User: What chemical problem does a binder face on polyhydroxyalkanoic acid synthase from Alphaproteobacteria? The design is a 75-residue minibinder.

Target: MAETIKVDIPHKLGRPGARQRIDEGFAKLRQDMLGGMVKFEDTWTGDHLDFRARVMGQTVTGRLDILEEHVHVEVDLPMFLASIAEKLKGRLRKEGQVLLEKK

Starting binder: SEEARRRYERRLARALEIVDELLEDFVREGKAKYGEEYGEEIERLASIMRAILKFVVRPLSLLPYPLSPEADENN

Predicted starting complex, target first:
Amino acid sequence: MAETIKVDIPHKLGRPGARQRIDEGFAKLRQDMLGGMVKFEDTWTGDHLDFRARVMGQTVTGRLDILEEHVHVEVDLPMFLASIAEKLKGRLRKEGQVLLEKK
Amino acid sequence: SEEARRRYERRLARALEIVDELLEDFVREGKAKYGEEYGEEIERLASIMRAILKFVVRPLSLLPYPLSPEADENN
């Protein structure tokens, strides 16, 4: 059973601005991951992005939708990460990090 | 702005620190539960988890900071 993390991130960049920020982020991620032997693929369909990464033999997939005032992100994690992912989500929320859920 | 960038960088660093803390606990608990003979397998799994979680945390941290007045009420 895979665990899907769902995150809703508010923004005021407009759709094109948010798209550019996300493109820049994934471009940097690809650059940083070359030494880590990570393969990353992404496909845009309008303001919808499908992504897939292979990290140390594991496949991580996800999708992202850019809306006018927020970005919906869903990441499918391998089942062995489920408990860690829930703990991370709780710790980030408890410490005021807004990376994983909208408020 | 430069202050916003520094806040983002601190959030990212803190998120990565939390990932490391959770994985250290995972390794410690796994060794205690399954014994030291599985120690290498548990650490290998934690290394994979770390790489995946760092991959997930980094792009999510590149988006704009929340601008909710309620979140900043106590600034």

Model: It must cover a largely hydrophobic surface of helices and strands while accommodating the charged side chains around it. All structures here are model-generated, and the binding effects are predicted from them rather than measured.

User: The starting design is the first baseline. Is L22A+L45V likely to hurt the interaction?

Model: Yes, it likely hurts it. In the baseline, binder L22 in helix 1 rests against target K87 and L88, and binder L45 in helix 2 against target F80. The variant has no reliable pose. Shorter side chains may cover this patch poorly, but neither edit can be blamed alone.

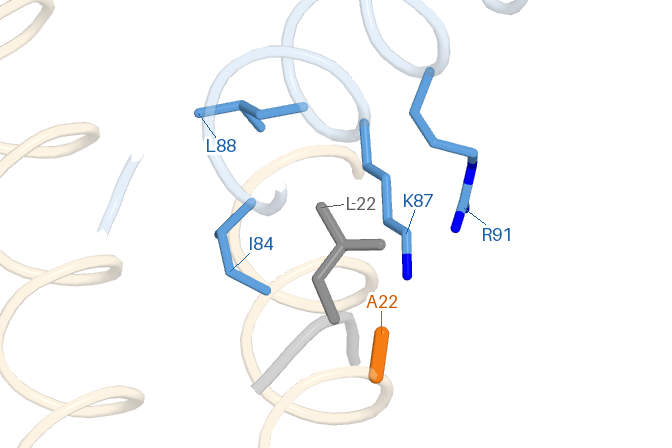
L22A beside target I84, K87, L88 and R91, with the old side chain gray, the new one orange and target residues blue. These views use one predicted model apiece and draw its polar contacts as dashes; the description keeps to bonds found in a majority of the models.

User: Is the binder worse after P66A?

Model: No, it is predicted to bind far better, and this becomes the baseline. The helix 2 proline has no consistent contact, whereas alanine's backbone hydrogen-bonds to target R21. Binder S68 does likewise, and binder L67 settles against target A18 and I22, though some packing earlier in the helix is lost. Removing proline's constraint plausibly lets this stretch fit the target.

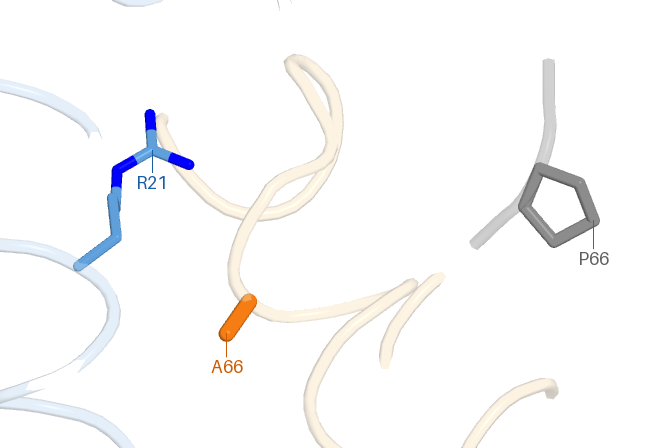
P66A beside target R21.

User: With L60Y, would the complex be more or less stable?

Model: Far less stable, as modelled. The helix 2 leucine touches target V7. Tyrosine also reaches target V73, V75 and L100 and hydrogen-bonds to the backbone of target I5. The added contacts don't explain the loss, though the ring may be too bulky here.

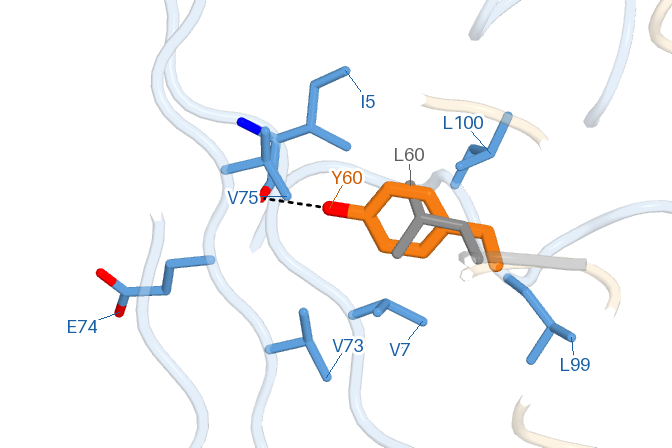
L60Y among target I5, V7, V73, V75 and L100.

User: Is L22V likely to hurt?

Model: No, the predicted interaction stays about the same, so the baseline stands. Leucine meets target I84, K87 and L88, while valine keeps only I84. Gains elsewhere may compensate: binder I18 reaches target L92 and E95, and binder E29 forms a salt bridge with target K87.

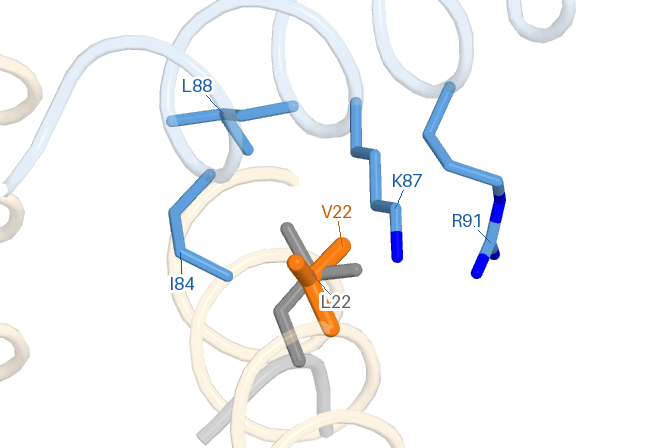
L22V near target I84, K87 and L88.

User: Does L67R make a worse binder?

Model: Yes, predicted binding is much worse. This helix 2 leucine nestles among target I9, A18, I22 and V71, and with arginine no dependable pose emerges. Burying a long, charged side chain in that nonpolar pocket is probably too costly.

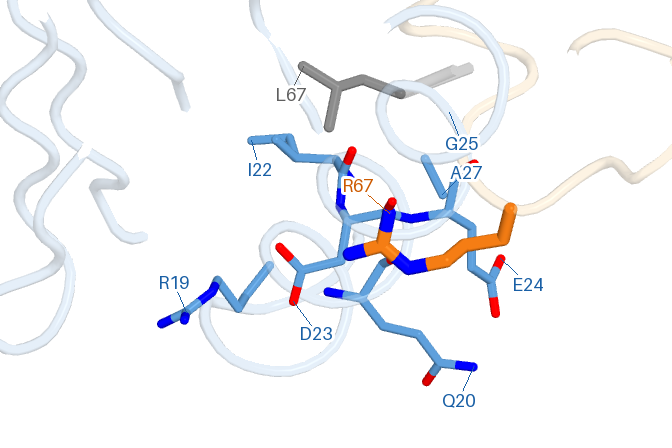
L67R with target R19, Q20, I22, D23 and E24.

User: Would P59L make the complex more or less stable?

Model: More stable, by prediction, so it joins the baseline. Leucine keeps the helix 2 proline's contacts with target F26 and L29 and adds target F51. Binder L63 also trades target I9 for I22 and V73. Deeper hydrophobic reach and a more regular helix could both contribute.

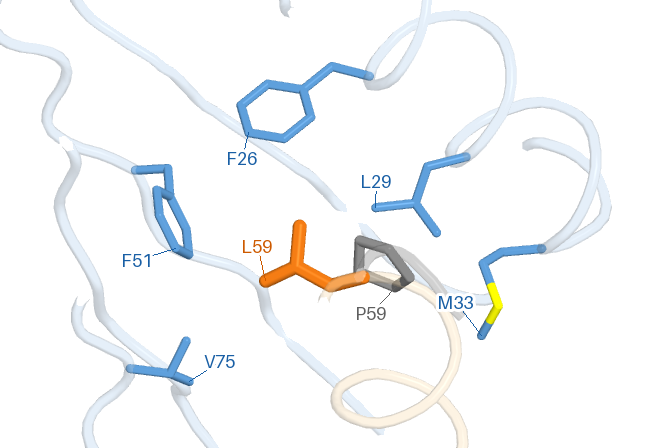
P59L among target F26, L29 and F51.

User: Should A15R harm the interaction?

Model: No, the computed interaction hardly changes, and the edit is not kept. The helix 1 alanine only grazes the target. Arginine lies against target L92 and L99 and hydrogen-bonds to Q97, but binder R11 loses its contact with Q97, perhaps cancelling the gain.

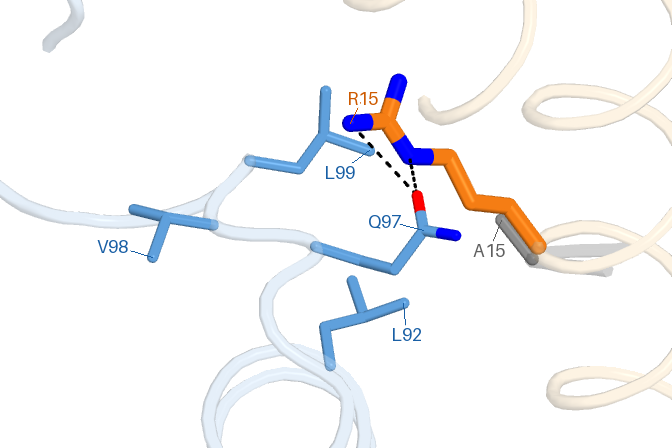
A15R beside target L92, Q97 and L99.

User: Is binding worse after E73F?

Model: No, it is predicted to be about equal, so the baseline stays. The glutamate in helix 3 has no lasting contact. Phenylalanine lies over target E24, G25 and K28, a mostly polar patch that probably offers a ring little burial.

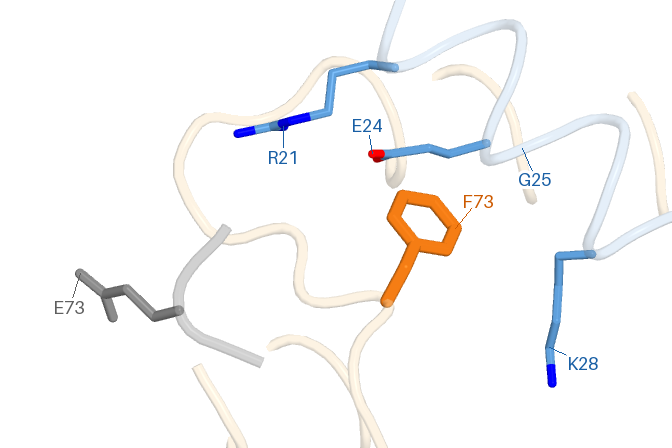
E73F near target E24, G25 and K28.

User: How stable would the complex be with R58Q?

Model: About equally stable in the model, and the baseline is unchanged. At this helix 2 position, both side chains merely brush target L29, D32 and M33. The starting design's salt bridge to D32 is already absent from the baseline, so the charge seems dispensable.

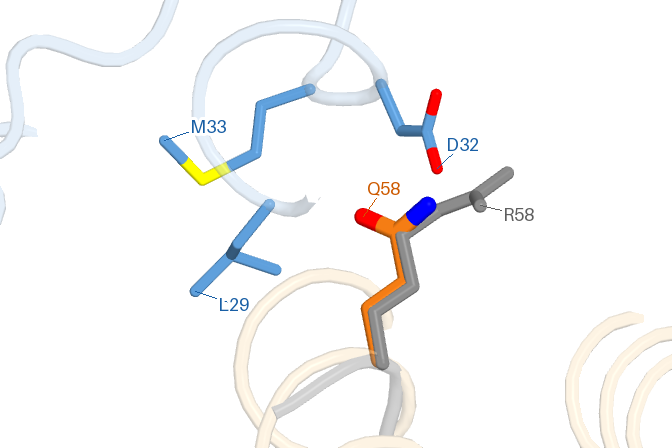
R58Q near target L29, D32 and M33.

User: Is I48L likely to weaken the interaction?

Model: No, it is expected to stay level, and isoleucine remains. Both side chains pack from helix 2 against target M56 and F80, with leucine adding target Q58. Either hydrophobic shape appears to fit.

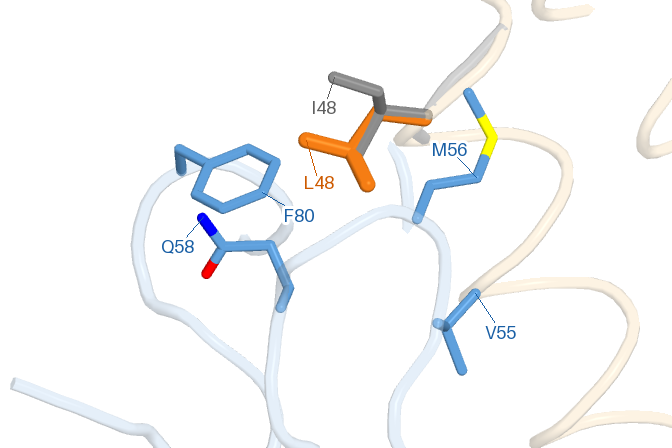
I48L beside target M56, Q58 and F80.

User: Does the binder fare worse with L60A?

Model: No, predicted binding is similar, and the baseline holds. Leucine now touches target V7 and L99, and alanine retains only L99. Together with the tyrosine trial, this suggests the position tolerates lost bulk better than added bulk.

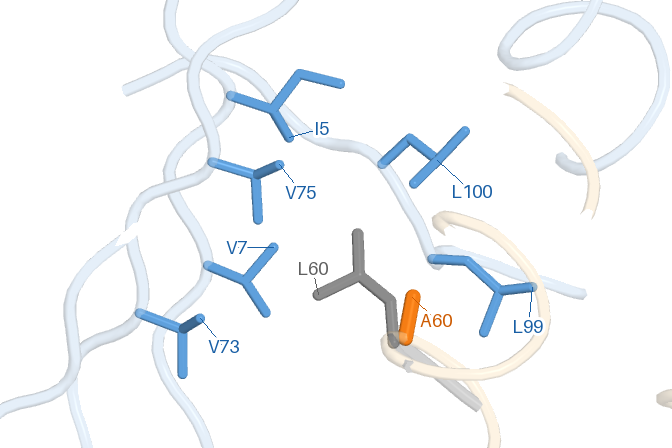
L60A near target V7 and L99.

User: Would F55Q raise or lower the complex's stability?

Model: Neither appreciably, as computed, so it is not adopted. The helix 2 phenylalanine contacts target M33, V38, F40, A53, V55 and V60, while glutamine just skims M33. The contacts don't explain why losing so much packing costs so little.

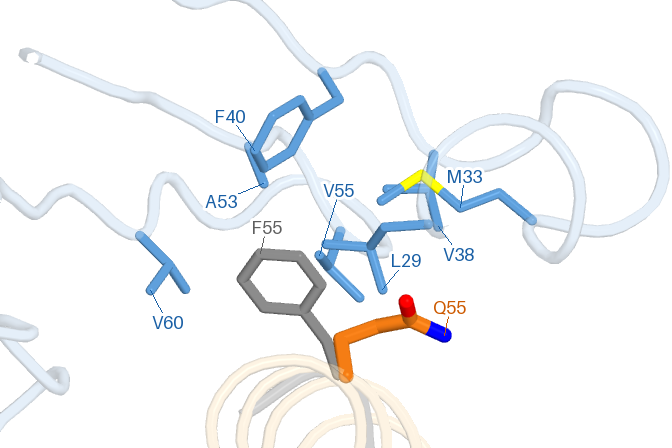
F55Q among target M33, V38, F40, A53, V55 and V60.

User: Is I18D likely to do harm?

Model: Yes, it is predicted to weaken binding. The helix 1 isoleucine packs against target L88 and R91. Aspartate gives up both and places a negative charge near target E95, so lost packing and repulsion are plausible causes.

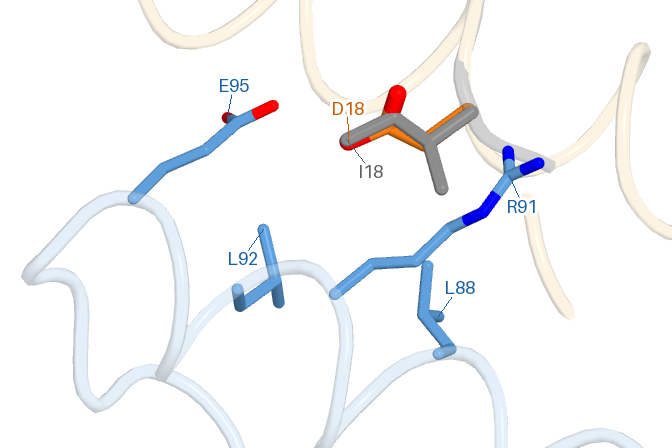
I18D near target L88, R91 and E95.

User: Is the binder worse after K31I+P64R?

Model: No, it is predicted to bind better, and both edits enter the baseline. Binder position 31, in helix 1, makes no regular contact before or after. In helix 2, arginine keeps the proline's contact with target I9, packs against target V98 and L99, and hydrogen-bonds to both their backbones. That makes P64R the likelier contributor, although no trial separates the two.

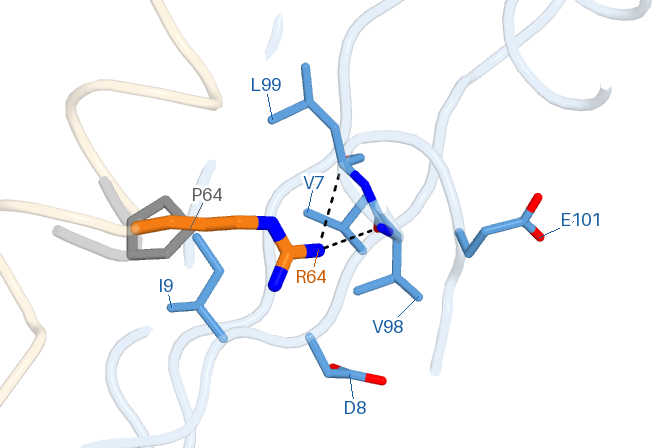
P64R beside target I9, V98 and L99.

User: On this baseline, would E73F make the complex more or less stable?

Model: Again the modelled stability is about equal, and the edit is left out. The ring covers target E24, G25 and K28, which glutamate does not steadily reach. Meanwhile target R21 exchanges a salt bridge with binder D72 for a hydrogen bond to the backbone of binder S68, possibly an even trade.

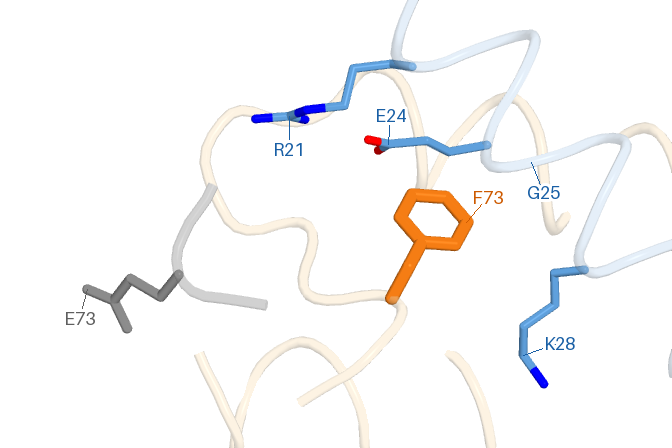
E73F with target R21, E24, G25 and K28.

User: Should R11V hurt the interaction?

Model: No, little change is predicted, and arginine stays. Binder R11 in helix 1 rests on target Q97, with a backbone hydrogen bond, whereas valine scarcely reaches it. This contact appears to matter little.

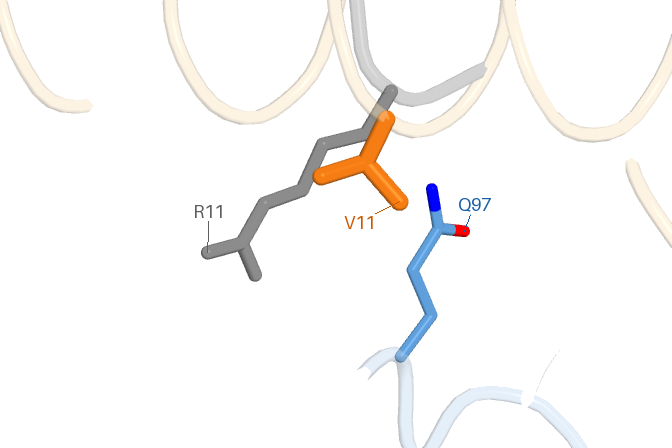
R11V beside target Q97.

User: Does S47D make a worse binder?

Model: No, predicted binding is much the same, so the baseline stands. Serine and aspartate both sit in helix 2 at the fringe of target M56, where a charge seems tolerated. Binder I48 gains contact with target M56 and F80, without clear benefit.

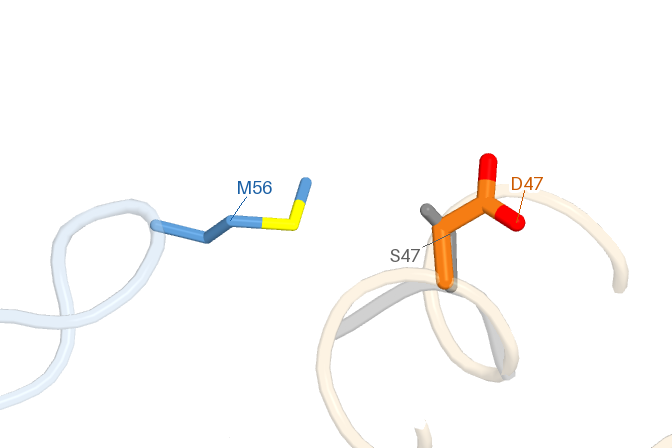
S47D near target M56.

User: Which design is best overall?

Model: The one carrying K31I+P59L+P64R+P66A. It has a confidently modelled interface and is predicted to bind far better than the start.

Final binder: SEEARRRYERRLARALEIVDELLEDFVREGIAKYGEEYGEEIERLASIMRAILKFVVRLLSLLRYALSPEADENN

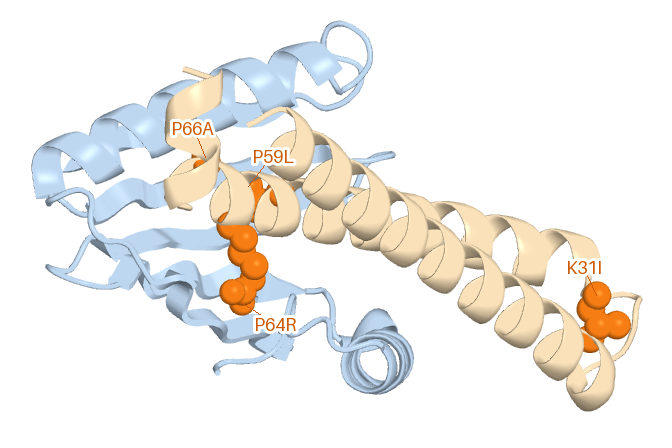
The final complex, with the target pale blue, the binder pale orange and side chains that differ from the start as orange spheres.

User: What does this target want from a binder?

Model: The predictions favor a hydrophobic helix 2 face without prolines at binder positions 59, 64 and 66. Leucine at 59 reaches target F26, L29 and F51, and leucine at 67 fills the pocket by target I9, A18 and V71. Alanine at 66 allows a backbone bond to target R21, while arginine at 64, tried only alongside K31I, engages the backbone of target V98 and L99.

In helix 1, they favor nonpolar side chains at binder positions 18 and 22, facing the target helix around L88, with valine sufficient at 22. Binder M49, I52 and L63 add packing, though their importance is untested. Binder positions 11, 15, 47, 48, 55, 58 and 73 tolerate the edits tried, so contacts gained or lost are an unreliable guide on their own.

The predictions disfavor arginine at binder position 67, aspartate at 18, tyrosine at 60, and shrinking 22 and 45 together.